Side-chain requirements of a minibinder against ribonuclease VapC

The surface of the bacterial ribonuclease VapC covered here takes in strands near both ends of the chain, the loops beside them and parts of several helices. It mixes nonpolar side chains with exposed backbone and acidic groups, and the binder is a helical protein of 94 residues. All structures and outcomes below are computed predictions, untested by experiment.

Target sequence: MAAPPMTVLLDSDVLIDILRRHPAAEAWLKRDSEVEVAVHGVVAMEIISGSTNKDDLRRNQAFLSRFTIAWPTPTEFEQAYLLLGEYHLATGINIPDCLIAATALNRGWQLFTFNLKHYRHIAGLQVNVPYTR

Starting binder: NETELQRLQKEAAEIFLKMQQEKFEEALKFKNAKKRLERIGLTVESVRNQMEGSGKELIEAAQKGKGVDVILAAVPPEVRKKVEEARAKEKAKQ

Modelled complex:
Amino acid sequence: MAAPPMTVLLDSDVLIDILRRHPAAEAWLKRDSEVEVAVHGVVAMEIISGSTNKDDLRRNQAFLSRFTIAWPTPTEFEQAYLLLGEYHLATGINIPDCLIAATALNRGWQLFTFNLKHYRHIAGLQVNVPYTR
Amino acid sequence: NETELQRLQKEAAEIFLKMQQEKFEEALKFKNAKKRLERIGLTVESVRNQMEGSGKELIEAAQKGKGVDVILAAVPPEVRKKVEEARAKEKAKQ
Repeated sequence: MAAPPMTVLLDSDVLIDILRRHPAAEAWLKRDSEVEVAVHGVVAMEIISGSTNKDDLRRNQAFLSRFTIAWPTPTEFEQAYLLLGEYHLATGINIPDCLIAATALNRGWQLFTFNLKHYRHIAGLQVNVPYTR
Repeated sequence: NETELQRLQKEAAEIFLKMQQEKFEEALKFKNAKKRLERIGLTVESVRNQMEGSGKELIEAAQKGKGVDVILAAVPPEVRKKVEEARAKEKAKQ
């Protein structure tokens, strides 16, 4: 019986590094082929919204198909709302980061990002930097 | 039964989990920490249980060499170096 896969959640900055074939990002991802890499639905939408024509859209969709897209549950959406109320004035955190944080908190996933400013103050959130840029 | 590499990978995951748990426990020492969790729909116990469950999954996977690379940047350098050296020894045996 195989162990369950480890799931990690990528912020948009890490995902964009992978999209652009940043060497450190590719090396980091390639080393652990058995890790399930999740992308939050809001990050997937950000990638799609950056498309400049139909061919670019198809390329972005094909790229995203490599990952599990984690769509927030109604509970996670409500948690994001509560996170926004709790931390927005103190840290400047906004809606996309609150959605990402809520999913990571609710599922116990490690969040990988270079943008620690908004996340490091949320107790219980497991946030880490993935590699040196 | 365990190889040296398997043992070191498991140890790295155990250290990583312990570091995450200690960070959470330190955060709880701040005034209002429990109230802030409750305002976002969580409890101290629910967070502890979640960390322990995900930590067990990490440790089981790490023993088999899975998920280790994603945590290596976060563990102490001496732990990381031991894992990297053990990997090099295994590769050189080919």

1. Histidine in place of Lys64 has no predicted effect on binding. Neither side chain keeps a steady contact with the target from this position in the binder's third helix, which probably explains the indifference. The starting design is retained.

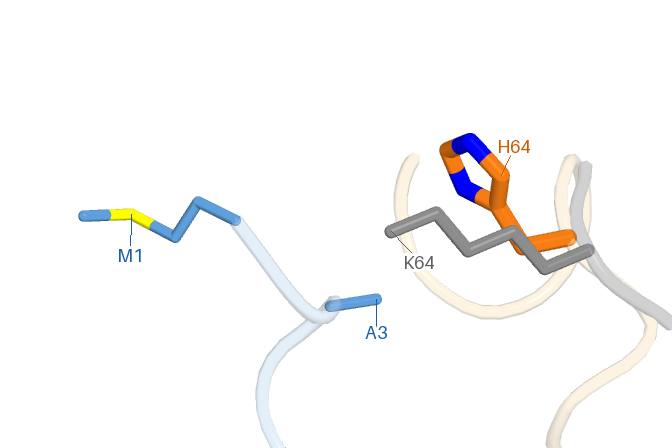
Histidine in place of Lys64 near target Met1 and Ala3, with the old side chain gray, the new one orange and target residues blue. Throughout, dashed lines are the polar contacts of just the one model drawn; the discussion ignores those that don't recur across predictions.

2. With lysine in place of Arg39, alanine in place of Ile40 and glutamate in place of Asp69, the mutant is predicted to perform far worse than the starting design. Arg39 originally forms a salt bridge with target Glu86, Ile40 rests against Leu82, Leu83 and Glu86, and Asp69 meets Arg31. The mutant has no reliable placement, and the replacements cannot be judged separately.

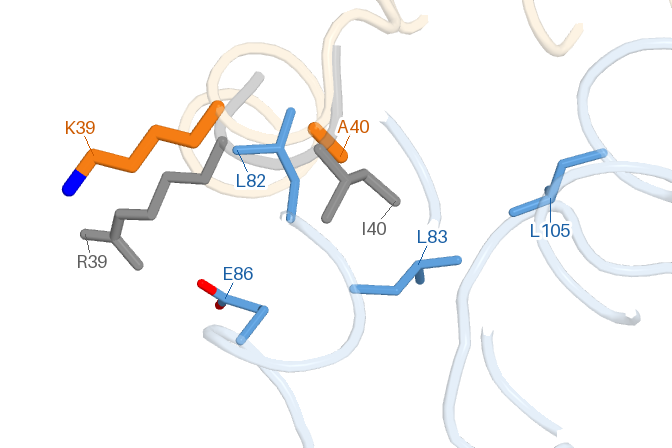
Alanine in place of Ile40 and lysine in place of Arg39, overlaid on the earlier pose, with target Leu82, Leu83 and Glu86.

3. Glutamate in place of the binder's Ala27 leaves predicted binding about the same. Alanine, in the first helix, only grazes target Ala123, whereas glutamate lies against it and hydrogen-bonds to the Gly124 backbone. The cost of stripping water from a carboxylate may offset this gain. The replacement is not kept.

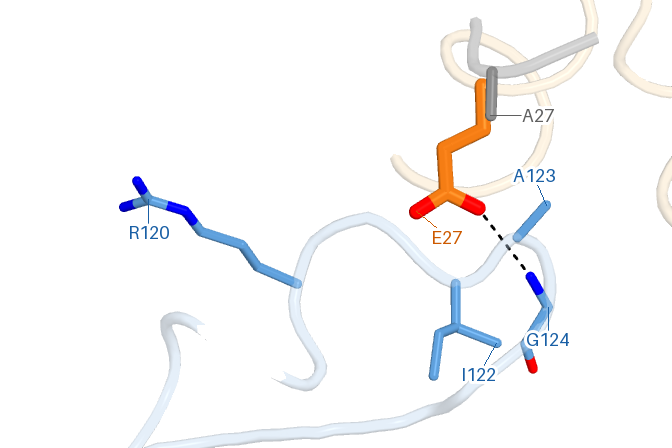
Glutamate in place of Ala27, beside target Ala123 and Gly124.

4. Methionine in place of Val70 gives improved predicted affinity. From the fourth helix, valine contacts target Met6, Trp28 and Phe112. Methionine instead meets Val8, Trp28 and Val35, and its backbone hydrogen-bonds to Trp28. A longer, flexible side chain plausibly fits this hydrophobic patch more closely. This mutant becomes the best design so far.

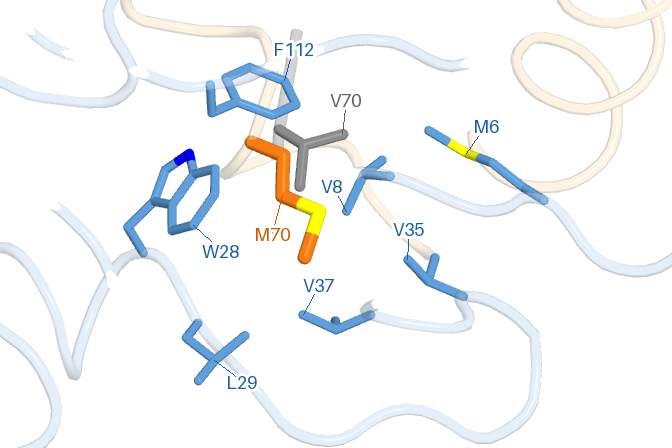
Methionine in place of Val70, among target Met6, Val8, Trp28, Val35 and Phe112.

5. If isoleucine stood in place of Met70, binding would probably be severely compromised. No dependable pose remains to preserve methionine's contacts with target Val8, Trp28 and Val35. Shape appears to matter beyond hydrophobicity, although branching cannot be the whole explanation, since valine supports a pose in the starting design.

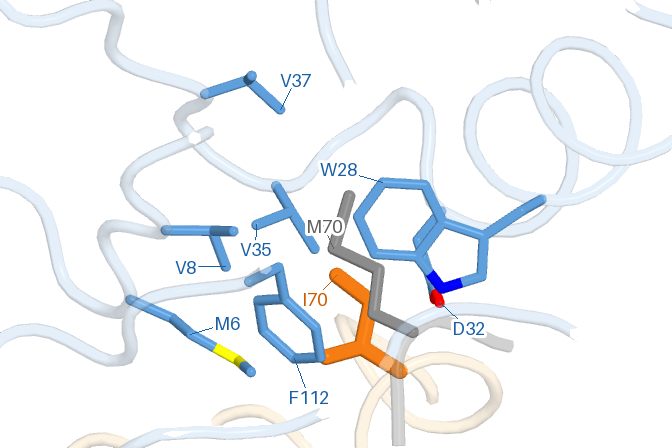
Isoleucine in place of Met70, with target Val8, Trp28 and Val35.

6. Alanine in place of Ile40, now alone, is predicted to be unfavorable. Isoleucine in the second helix covers target Leu82 and Leu83. The mutant adopts a different pose, in which alanine merely brushes Val8, Trp28 and Phe112. Nonpolar bulk against the two leucines therefore seems to help position the binder.

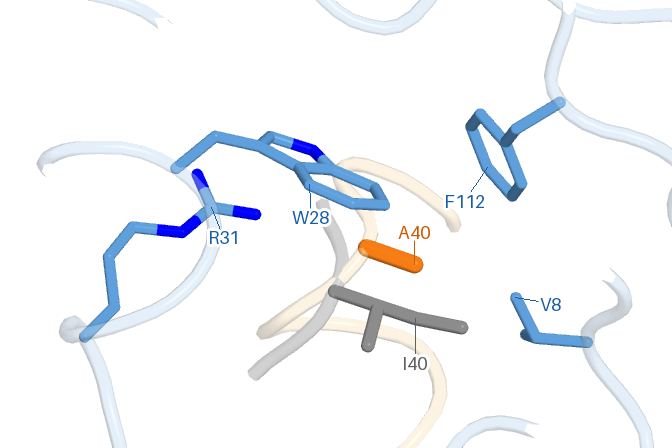
Alanine in place of Ile40, with the old binder overlaid on the new pose, near target Val8, Trp28 and Phe112.

7. With tyrosine in place of Gln20, the modelled binder performs worse than the best design so far. Tyrosine retains glutamine's hydrogen bond to target Asn128, adds another to the Val127 backbone and lies against Gln126 and Asn128. However, the binder's Val47 and Met51 lose their respective contacts with target Gly124 and Gln126, suggesting that the ring gains locally at the third helix's expense.

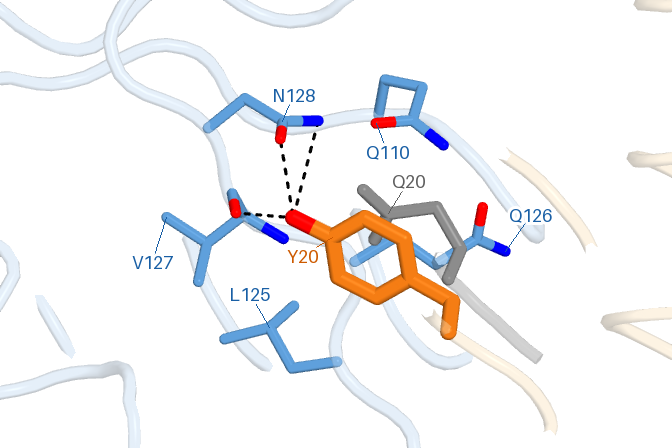
Tyrosine in place of Gln20, alongside target Gln126, Val127 and Asn128.

8. Histidine in place of Arg36, asparagine in place of Gln50 and glutamate in place of Ile71 together greatly impair predicted binding. Arg36 ordinarily engages target Glu86 by a salt bridge and a backbone hydrogen bond, and touches Tyr87. Gln50 bonds to the Asn106 backbone, while Ile71 has no steady partner. The shorter residues at 36 and 50 may fall short of their partners, but the mutant's position is too uncertain to tell.

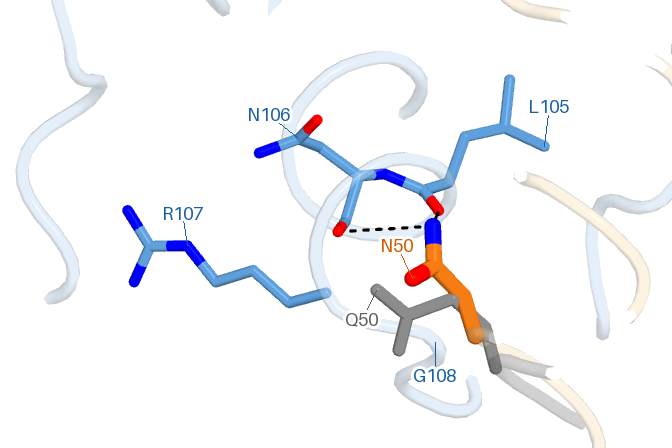
Asparagine in place of Gln50, near target Asn106 and Gly108.

9. Tyrosine in place of Lys23 gives a sharply reduced predicted affinity. Lysine, in the first helix, makes only glancing contact with target Val127, yet the mutant has no trustworthy pose. The loss of so light a contact does not explain the result.

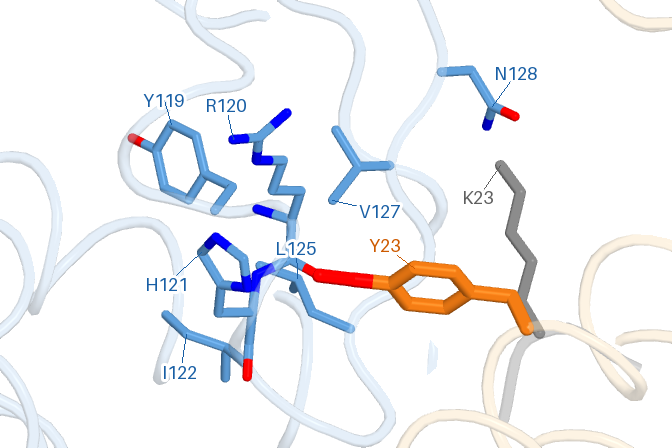
Tyrosine in place of Lys23, near target Leu125, Val127 and Asn128.

10. With lysine in place of Arg36, valine in place of Met70 and arginine in place of Ala74, binding would probably be much weaker. Lysine keeps the charge that pairs with target Glu86 but offers fewer hydrogen-bond donors, valine reverses the earlier gain beside Trp28, and arginine adds bulk where alanine skims Asn128. No reliable pose emerges, and any of these could contribute.

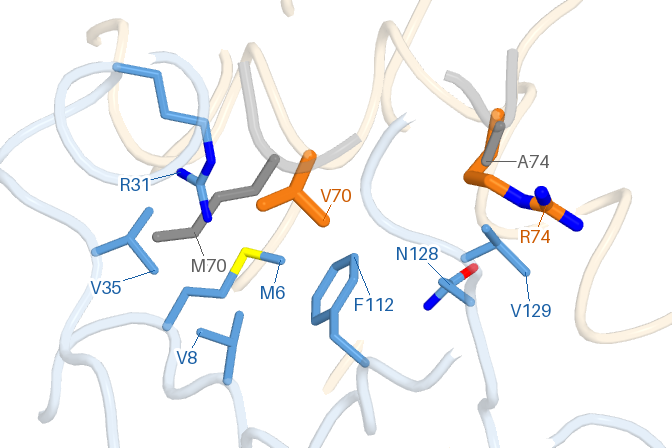
Valine in place of Met70 and arginine in place of Ala74, with target Val8, Val35 and Asn128.

11. Asparagine in place of Gly41, lysine in place of Glu57 and leucine in place of Ala73 are jointly predicted to be favorable. In the binder's loops, faint contacts become firmer: Asn41 settles against target Leu82, and Leu73 against Val129 and Tyr131. Lys57 touches target Met6, as glutamate does. The added packing may outweigh the loss of hydrogen bonds from binder Gln20 to Asn128 and binder Ser54 to Gly108, though no single replacement can be credited. All three are carried forward.

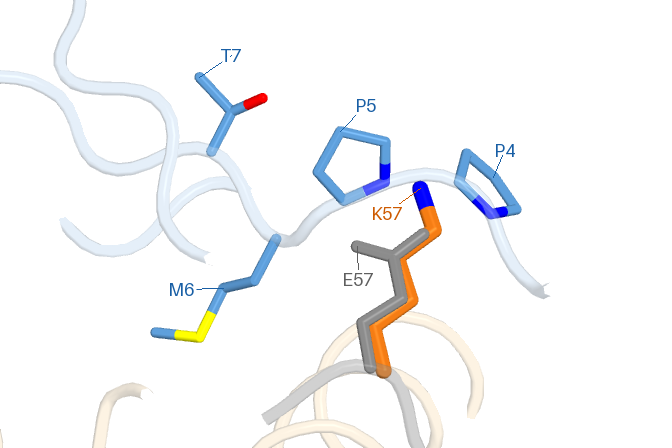
Lysine in place of Glu57, beside target Pro4, Pro5 and Met6.

12. With leucine in place of Phe16, tryptophan in place of Arg36 and leucine in place of Arg39, the mutant is computed to perform far worse than the best design so far. Neither tryptophan nor leucine can reproduce the arginines' salt bridges to target Glu86, and the aromatic ring against Gln110 and Asn128 is also removed. The mutant cannot be placed with confidence.

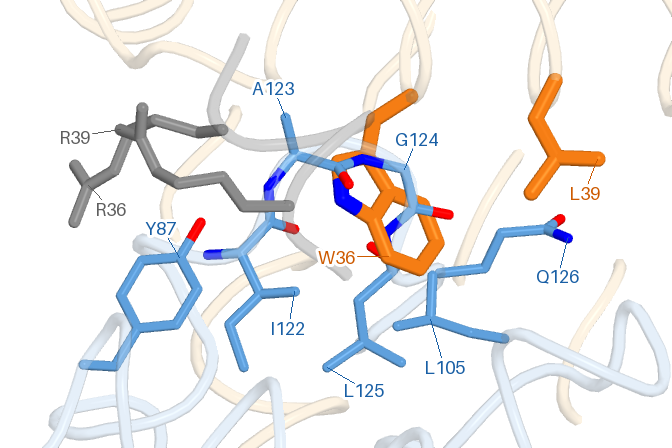
Tryptophan in place of Arg36 and leucine in place of Arg39, overlaid on the earlier pose, with target Tyr87, Leu105 and Ala123.

13. Leucine in place of Phe16, by itself, severely impairs predicted binding. Phenylalanine in the first helix lies against target Gln110 and Asn128, and leucine yields no credible pose. A broad, flat ring may cover these amide side chains better. Because this replacement suffices for a large loss, the preceding mutant reveals little about the arginines.

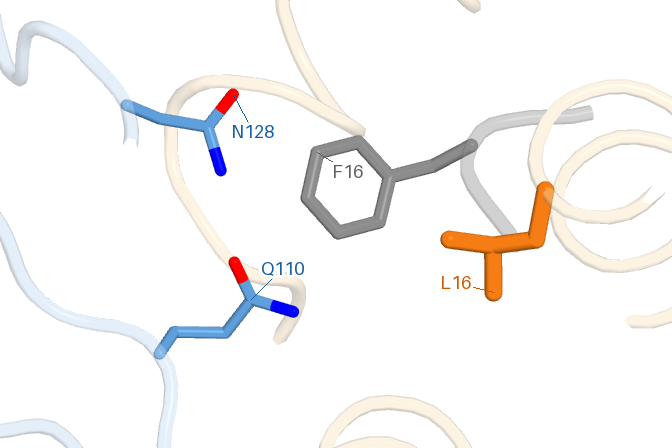
Leucine in place of Phe16, overlaid on the earlier pose, with target Gln110 and Asn128.

14. Asparagine in place of Ala74 raises the predicted affinity. Alanine scarcely reaches target Asn128, whereas asparagine rests against it and hydrogen-bonds to the Val129 backbone. The binder's Gln20 also regains its bond to Asn128. A short amide appears well matched to this exposed backbone, and the mutant becomes the best design so far.

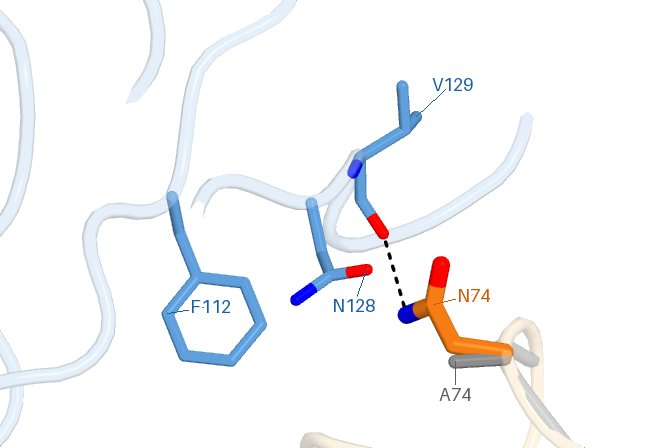
Asparagine in place of Ala74, beside target Asn128 and Val129.

15. If lysine were put in place of Leu42, binding would probably be badly compromised. Leucine, in the loop after the second helix, makes a hydrophobic contact with target Leu105. The mutant has no dependable pose, plausibly because a charge is costly to bury there.

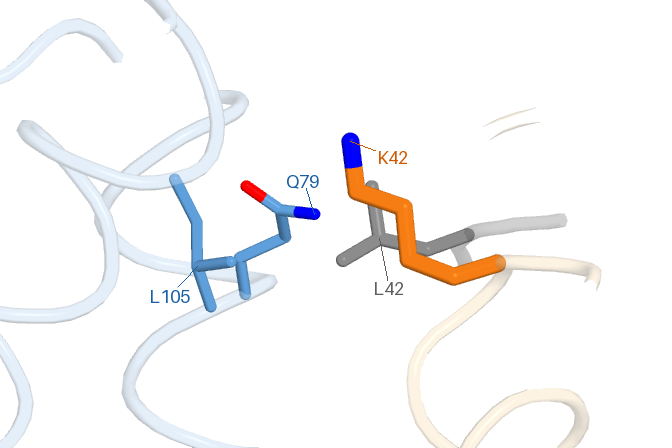
Lysine in place of Leu42, near target Gln79 and Leu105.

16. Asparagine in place of Lys57, tyrosine in place of Leu58 and valine in place of Met70 are together predicted to be highly unfavorable. Beforehand, Lys57 touches target Pro4 and Met6, Leu58 also meets Met6, and Met70 occupies the Trp28 patch. Reshaping these neighboring contacts at once leaves no reliable pose, and their individual effects are unresolved.

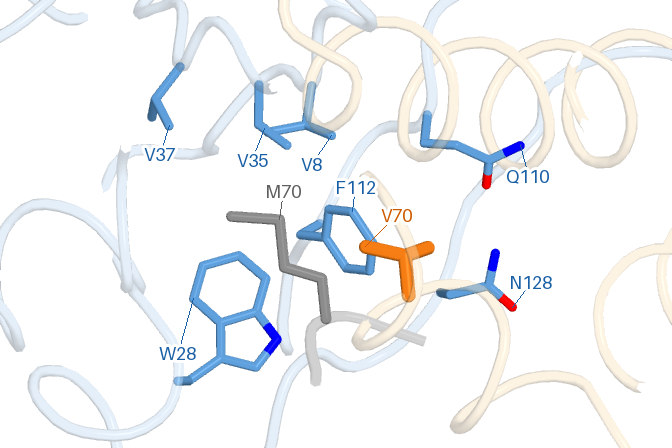
Valine in place of Met70, overlaid on the earlier pose, with target Val8, Trp28 and Val35.

17. With serine in place of Asn41, valine in place of Glu60 and phenylalanine in place of Met70, predicted performance falls far below that of the best design so far. Serine only brushes target Gln79 and Leu82, and valine loses a faint contact with Ala3. Phenylalanine leaves the Trp28 patch for Phe112, Asn128 and Pro130. Binder Asp69 gains a salt bridge to target Arg31, but the binder's Phe16, Gln20 and Met51 each lose a contact. The ring may fit methionine's site poorly, although its effect is not isolated.

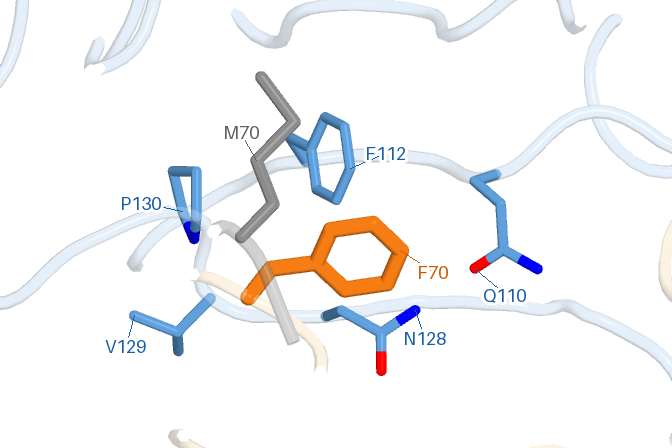
Phenylalanine in place of Met70, with the old binder overlaid on the new pose, near target Phe112, Asn128 and Pro130.

18. Asparagine in place of Asp69 greatly impairs predicted binding. Aspartate, in the fourth helix, lightly touches target Trp28 and Lys30, and asparagine just as lightly touches target Ala27 and Trp28. Binder Val47 also loses contact with Gly124. The negative charge may matter near target Lys30 and Arg31, but these contacts do not explain so large a loss.

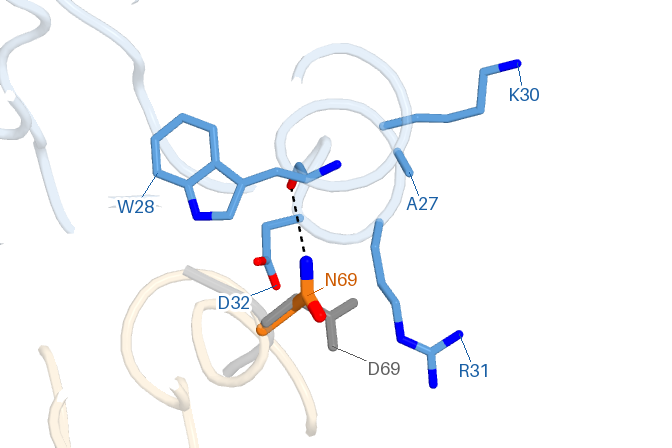
Asparagine in place of Asp69, near target Ala27, Trp28, Lys30 and Arg31.

The best design overall is mutant 14, which carries Asn41, Lys57, Met70, Leu73 and Asn74. It has a confidently modelled interface and is predicted to bind far better than the starting design.

Final binder: NETELQRLQKEAAEIFLKMQQEKFEEALKFKNAKKRLERINLTVESVRNQMEGSGKKLIEAAQKGKGVDMILLNVPPEVRKKVEEARAKEKAKQ

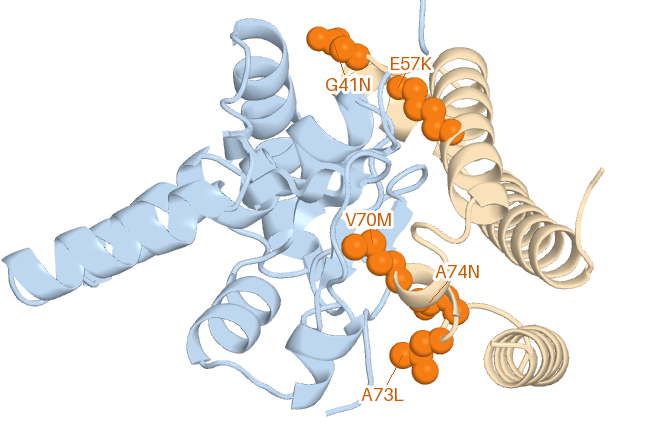
The final complex, with the target pale blue, the binder pale orange and side chains that differ from the start as orange spheres.

Against this target, the predictions favor well-fitted nonpolar side chains: methionine at binder position 70 for target Val8, Trp28 and Val35, phenylalanine at 16 for Gln110 and Asn128, isoleucine at 40 for Leu82 and Leu83, and leucine at 42 for Leu105. They also favor compact amides, with Gln20 bonding to target Asn128 and Asn74 to the Val129 backbone. The binder's Asn41, Lys57 and Leu73 are supported only as a group. Its Arg36 and Arg39 pair with target Glu86, and its Gln50 bonds to the Asn106 backbone, though none is tested alone.

The predictions disfavor shrinking binder residues 16 or 40, placing lysine at 42 or isoleucine at 70, introducing tyrosine at 20 or 23, and exchanging Asp69 for its neutral amide. An added contact appears most useful when the rest of the interface can stay in place around it.